A protein surface that mixes carboxylates, exposed backbone and aromatic rings poses a double problem: a binder must cover the nonpolar groups while replacing the hydrogen bonds that the polar groups made with water. Such a site, formed by helices and loops of an XRE family transcriptional regulator from Enhydrobacter aerosaccus, was the target for a 116-residue nanobody.

The target sequence was: MDMRKLVGRNVRRIRLKKGLTQEKLVDISGFSQQYISGLEQGNRNPTVVTVYEIANALGVSHLDLLRPPKRR

The starting nanobody was: QVQLVESGGGLVQPGGRLRLSCAASGFTSDPDVMQWYRQSPGTERELVAAIQLLSGFTDYGDSVKGRFTISRDNAKTTVYLEMNSLKPEDTATYYCSARVGLTKYWGRGTQVTVSS

Backbone model:
């Protein structure tokens, strides 16, 4: 399991569920467009604190960003 | 009452430098992030710099990377924008913002004009 891809997928999923563009998340969170785009693609390895900061910007728990994919 | 008060703007020659300050008061909880934006007439507001107050992580708009530095005081009530190697295209009104939870607060802005 690649945790970077897991976090990235959760950030994208939650952002889209809340009707936010990446540009709006950049505005809310204070992370750059390059950072947010790379995070969602699984190309960033965020610290635990950064995961918490992104979750706060999305209005969710950091636990929601660490949620594993559904079983198949 | 929450207030954000910018200061330090002015007229400066190309290649010069300025330091902007944003004093925050009236917050019942510390902001999660503080940011600098700028806007020139006829353009959309643009993010210049941000600092995450918990981690100290900083990030910048592409046009200012390497020239501007955002920082904060130890009490986390004032943030600064050090502006070096200023160019005419940096001319704008600079706004401070702070986010607490999902609520964003704005200052009134300070004018920076870069002209010979």
């Amino acid at each position: 399991m690649d945790m970077r891809k897991l976090v990235g997928r959760n950030v994208r999923r939650i952002r889209l569920k809340k009707g936010l563009t990446q540009e709006k998340l950049v505005d809310i969170s204070g992370f750059s467009q390059q950072y947010i785009s790379g995070l969602e693609q699984g190309n960033r390895n965020p610290t635990v604190v950064t995961v918490y900061e992104i979750a706060n910007a999305l209005g969710v728990s950091h636990l929601d960003l660490l949620r594993p994919p559904k079983r198949r | 009452q929450v207030q954000l008060v910018e200061s330090g703007g002015g007229l400066v020659q190309p290649g010069g430098r300025l330091r902007l300050s944003c004093a925050a008061s009236g917050f019942t909880s510390d902001p999660d992030v503080m940011q600098w934006y700028r806007q020139s007439p006829g353009t959309e507001r643009e993010l210049v710099a941000a600092i995450q107050l918990l981690s100290g992580f900083t990030d910048y708009g592409d046009s200012v990377k390497g020239r501007f530095t955002i920082s904060r005081d130890n009490a986390k009530t004032t943030v600064y924008l050090e502006m070096n190697s200023l160019k005419p295209e940096d001319t704008a009104t600079y706004y401070c913002s702070a986010r607490v939870g999902l609520t964003k607060y704005w200052g009134r802005g300070t004018q920076v004009t870069v002209s010979s």

All structures were predicted, and each effect was judged from the computed interface rather than measured. Numbering ran sequentially along each chain, without an antibody scheme. Every mutation was made in the binder, on the best design so far, termed the baseline.

The first candidate combined p.Gln52Phe in CDR2 with p.Val100Gln and p.Thr103Val in CDR3. Gln52 had hydrogen-bonded to the backbone of target Ser29 and rested against Phe31 and Glu53; the other two had no consistent contacts. The predicted verdict was much poorer binding. No reliable pose emerged, perhaps because phenylalanine could not replace the amide's hydrogen bond, although the mutations were not separated.

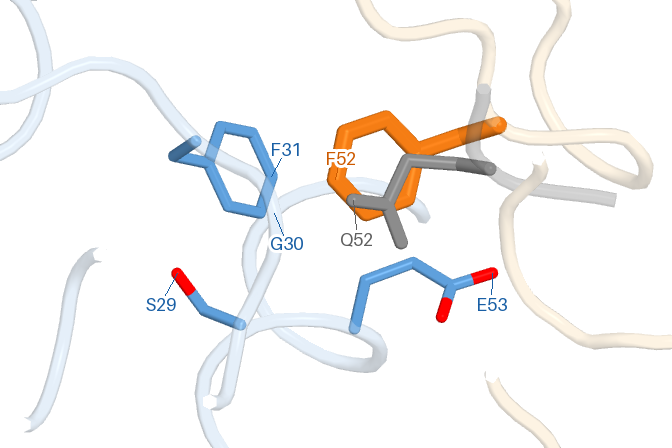
The p.Gln52Phe site near target Ser29, Phe31 and Glu53, with the old side chain gray, the new orange and target residues blue. Dashes in these pictures mark polar contacts in a single prediction; only those that persist from model to model count as bonds in the text.

In CDR2, p.Asp59Tyr replaced an aspartate hydrogen-bonded to both the backbone and side chain of target Ser32. This variant was predicted to lose affinity. Its placement was uncertain, and either the lost bonds or the ring's bulk could have been responsible.

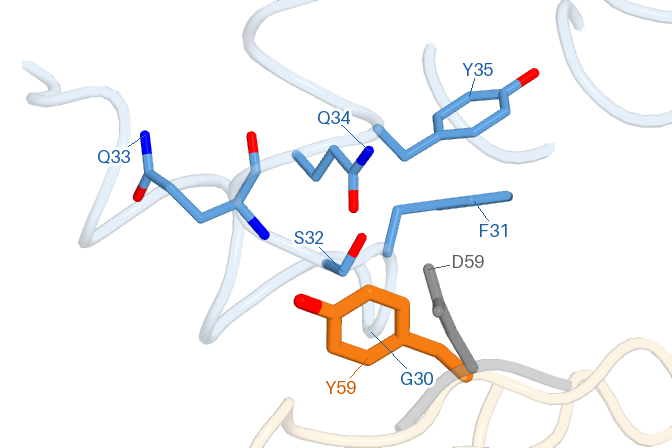
The p.Asp59Tyr variant overlaid on the baseline pose, near target Phe31, Ser32 and Tyr35.

The pair p.Gln52Tyr and p.Asp59Glu altered the partners of target Ser29 and Ser32 together. With both, the binder was expected to bind far less avidly. No dependable complex was obtained; the longer side chains may have misplaced their polar groups.

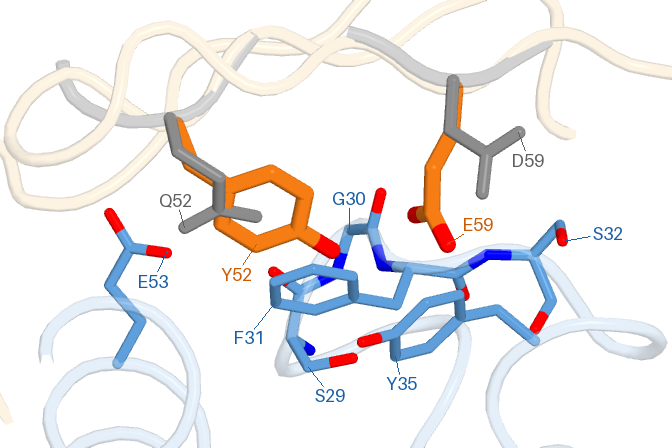
Mutations p.Gln52Tyr and p.Asp59Glu overlaid on the baseline pose, near target Ser29, Phe31 and Ser32.

In CDR3, p.Arg99Ser accompanied p.Lys104Tyr. Arg99 had bonded to the backbone of target Ile28 and lain against Ile28 and Ala57, while Lys104 had formed a salt bridge and a backbone hydrogen bond with target Asp27. The computed outlook was strongly negative. The pose was unresolved, plausibly because two long, cationic donors had been removed beside an acidic residue.

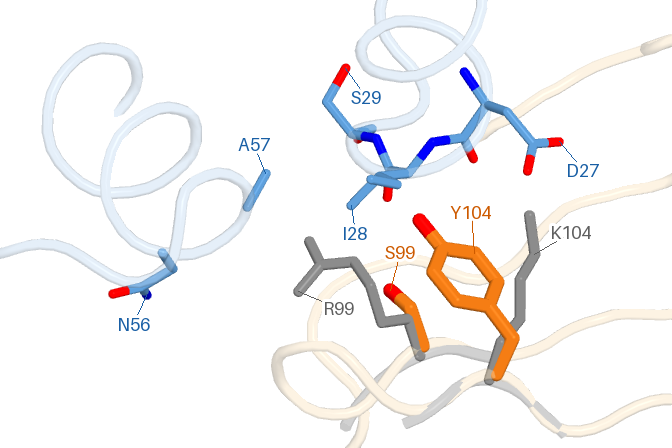
Mutations p.Arg99Ser and p.Lys104Tyr overlaid on the baseline pose, near target Asp27, Ile28 and Ala57.

The mutation p.Gly101Pro changed a CDR3 glycine that only grazed target Asn56. Affinity was estimated to be far below the baseline's. No trustworthy pose remained, and so slight a contact did not explain the loss; proline may have distorted the loop.

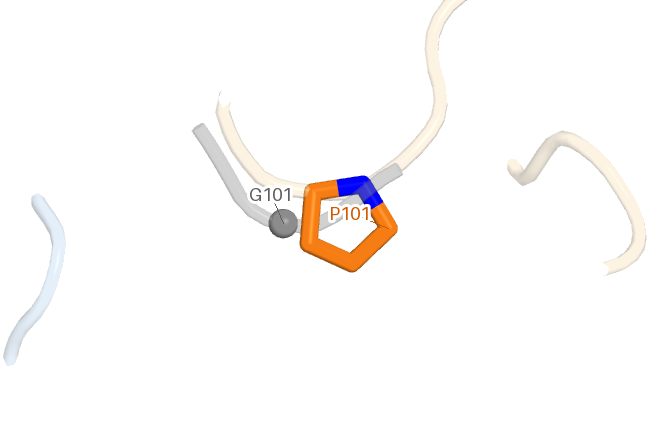
The p.Gly101Pro site, with no target residue close enough to be drawn.

Next, p.Gln52Asn, p.Asp59Phe and p.Arg99Trp replaced the residues bonded to the target backbone at Ser29, Ser32 and Ile28, respectively. Incorporating them was predicted to reduce affinity sharply. The binder could not be placed with confidence, possibly because several backbone anchors were disturbed at once.

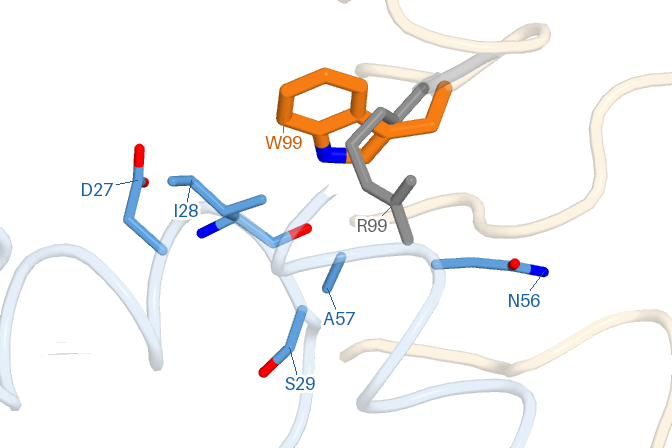
The p.Arg99Trp site overlaid on the baseline pose, near target Ile28, Asn56 and Ala57.

Another candidate carried p.Asp30Ile in CDR1, p.Leu53Ser in CDR2 and p.Leu102Gln in CDR3. The first two positions lacked stable contacts, and Leu102 had merely brushed target Asn56, Ala57 and Gly59. The modelled verdict was improved binding, and all three entered the baseline. Gln102 hydrogen-bonded to the backbone of target Asn56, while Ile30 and Ser53 remained without steady partners. The new bond was a plausible cause, although it was not isolated.

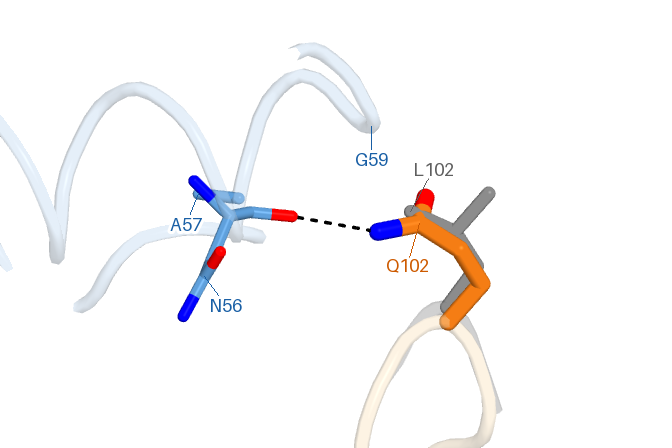
The p.Leu102Gln site beside target Asn56, Ala57 and Gly59.

On this baseline, p.Gln52Phe and p.Gln102Arg replaced the glutamines bonded to the target backbone at Ser29 and Asn56. The variant was predicted to lose considerable affinity. It had no reliable pose, again consistent with a need for glutamine at position 52, though Arg102 may have contributed.

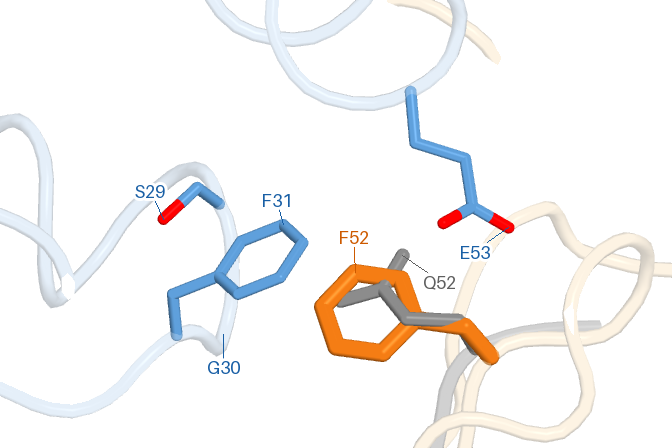
The p.Gln52Phe site beside target Ser29, Gly30, Phe31 and Glu53.

The CDR2 mutation p.Ser55Arg changed a serine that touched target Val49 and held Glu53 through backbone and side-chain hydrogen bonds. With it, the binder was expected to bind much less avidly. No clear binding mode emerged. Despite its complementary charge, arginine was probably unable to reproduce the short hydroxyl's geometry.

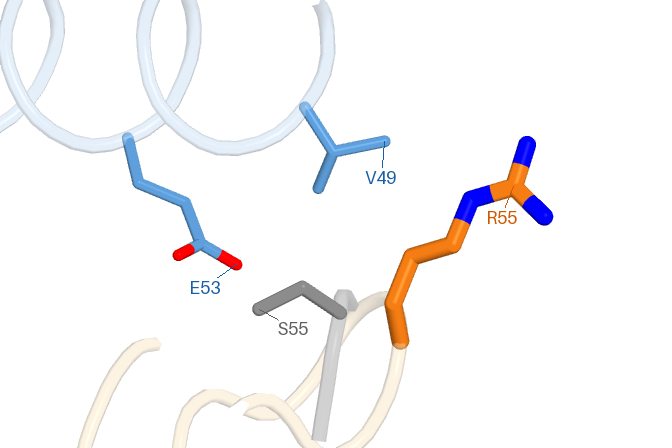
The p.Ser55Arg site beside target Val49 and Glu53.

The mutation p.Asp59Ala removed the carboxylate bonded to target Ser32. The computed outlook was positive, and alanine was carried forward. Ala59 nestled against target Phe31 and Ser32; elsewhere, binder Arg99 gained a hydrogen bond to target Asn56, and binder Gln35 lost contact with target Gly30. The aspartate's bonds may not have repaid the cost of desolvating its charge, whereas a methyl group apparently fitted where tyrosine had not.

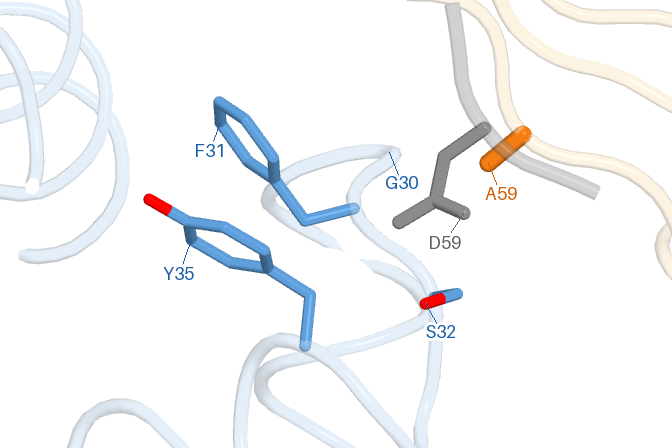
The p.Asp59Ala site beside target Phe31, Ser32 and Tyr35.

The following candidate joined p.Phe57Val in CDR2 with p.Arg99Trp and p.Gln102Met. Phe57 had leaned on target Phe31, Arg99 had engaged target Ile28, Asn56 and Ala57, and Gln102 had bonded to the backbone of that same asparagine. Incorporating the set was predicted to reduce affinity greatly. The pose became uncertain, perhaps because hydrophobic replacements could not sustain the CDR3 hydrogen bonds.

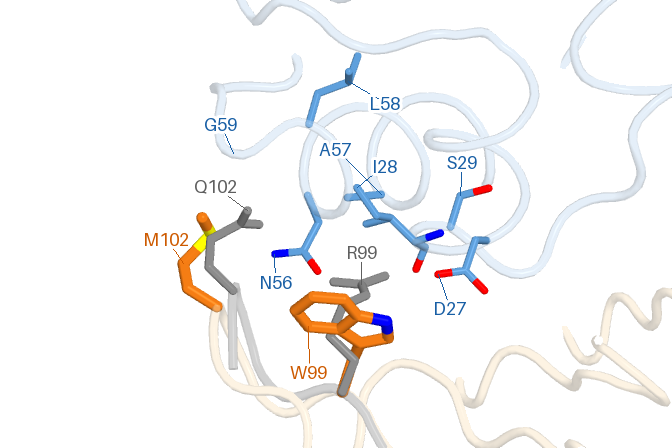
Mutations p.Arg99Trp and p.Gln102Met overlaid on the baseline pose, near target Ile28, Asn56 and Ala57.

In CDR1, p.Asp32Tyr replaced an aspartate that scarcely reached target Asn56. Affinity was estimated to be much lower than the baseline's. Tyr32 did pack against the asparagine, so the contacts left the loss unexplained; a large ring may have suited this polar spot poorly.

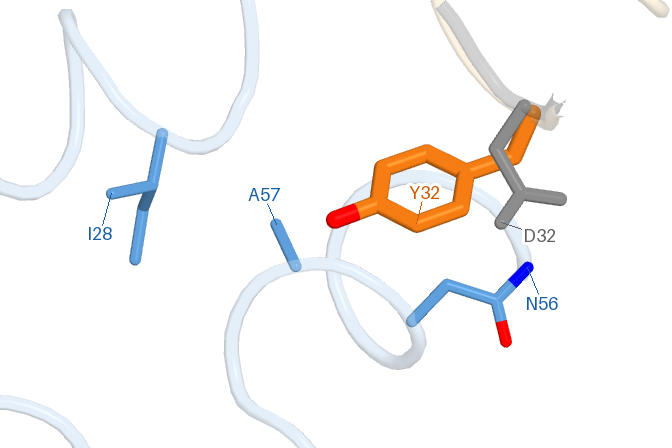
The p.Asp32Tyr site beside target Ile28, Asn56 and Ala57.

Together, p.Phe57Tyr, p.Ala59Leu and p.Gly101Ala enlarged three residues: the first had touched target Phe31, the second Phe31 and Ser32, and the third, faintly, Asn56. The predicted verdict was substantially worse binding. No convincing pose was found; crowding near target Phe31 and reduced CDR3 flexibility were both possible causes.

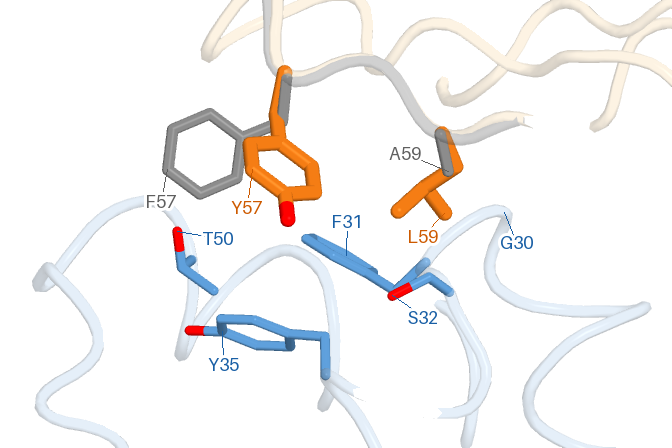
Mutations p.Ala59Leu and p.Phe57Tyr overlaid on the baseline pose, near target Phe31, Ser32 and Tyr35.

The pair p.Asp32Ser and p.Phe57Lys changed the residues that skimmed target Asn56 and rested on target Phe31. This variant was predicted to gain affinity and became the baseline. Binder Ser32 hydrogen-bonded to target Asn56, and Lys57 lay against target Phe31 and Tyr35. A small hydroxyl may have suited the amide better than tyrosine had, and lysine's methylenes and charge could have complemented the rings, but neither mutation was tested alone.

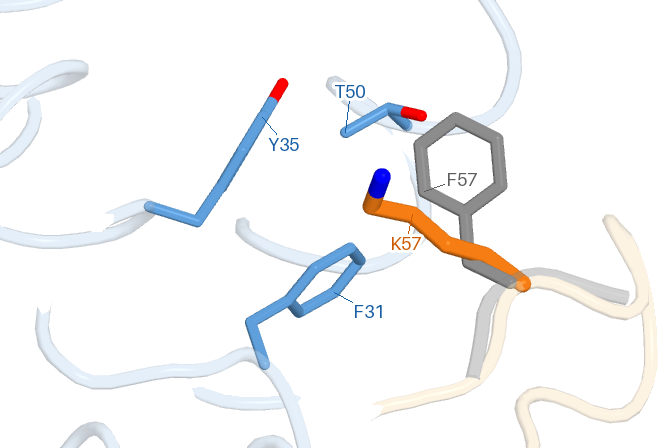
The p.Phe57Lys site beside target Phe31, Tyr35 and Thr50.

The CDR1 mutation p.Val33Phe enlarged a valine in marginal contact with target Ile28, Ser29 and Gly30. With it, the binder was expected to bind far less avidly. Phe33 packed against all three, and binder Gln52 gained a bond to the backbone of target Gly30. However, binder Ser32 and Gln35 lost their hydrogen bonds to target Asn56 and the Asp27 backbone, and Ala59 parted from target Phe31. The ring seemed to have made room by displacing its neighbours.

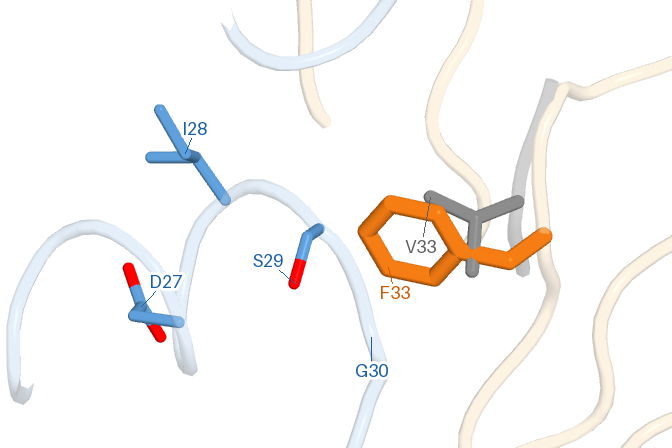
The p.Val33Phe site beside target Asp27, Ile28, Ser29 and Gly30.

In CDR2, p.Leu54Ala shortened a leucine lying against target Tyr52 and Glu53. The computed outlook was negative. Ala54 retained only the glutamate contact, suggesting that leucine's nonpolar reach to the tyrosine ring had been useful.

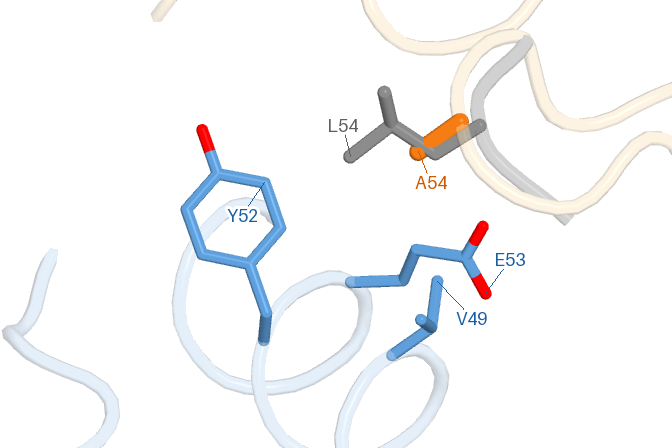
The p.Leu54Ala site beside target Val49, Tyr52 and Glu53.

The combination of p.Ser55Ala and p.Ala59Asn altered the serine bonded to target Glu53 and the alanine touching target Phe31 and Ser32. Affinity was estimated to be far lower than the baseline's. The binder's placement was unreliable, which could have reflected the missing hydroxyl, a larger polar group at position 59, or both.

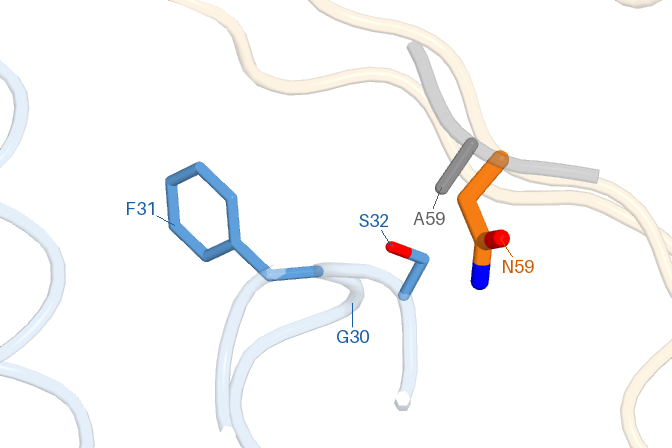
The p.Ala59Asn site beside target Gly30, Phe31 and Ser32.

The best design overall thus carried p.Asp30Ile, p.Asp32Ser, p.Leu53Ser, p.Phe57Lys, p.Asp59Ala and p.Leu102Gln. Its interface was modelled with confidence, and its predicted binding was far better than that of the starting nanobody.

Its sequence was: QVQLVESGGGLVQPGGRLRLSCAASGFTSIPSVMQWYRQSPGTERELVAAIQSLSGKTAYGDSVKGRFTISRDNAKTTVYLEMNSLKPEDTATYYCSARVGQTKYWGRGTQVTVSS

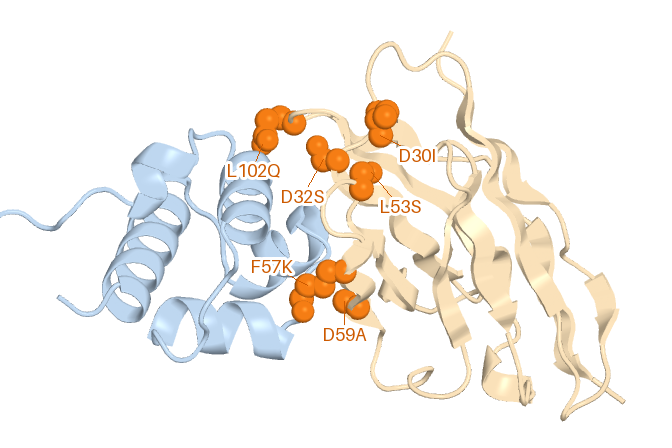
The whole final complex, with the target pale blue, the binder pale orange and side chains differing from the start as orange spheres.

The predictions favored polar side chains able to reach the target's backbone: binder Gln35 and Lys104 at target Asp27, Arg99 at Ile28, Gln52 at Ser29 and Gln102 at Asn56. The target's polar side chains also had partners, with binder Tyr37 and Lys104 at Asp27, and the small hydroxyls of binder Ser55 and Ser32 at Glu53 and Asn56. Packing came from binder Ala50 at target Gly30, Leu54 at Tyr52, the long Lys57 across Phe31 and Tyr35, and a small, nonpolar residue at binder position 59. The predictions disfavored aromatic bulk at binder positions 32, 33 and 59, truncation at 54, arginine at 55 and proline at 101. Replacing Gln52, Arg99 or Lys104 also fared poorly, although each was changed only alongside other mutations.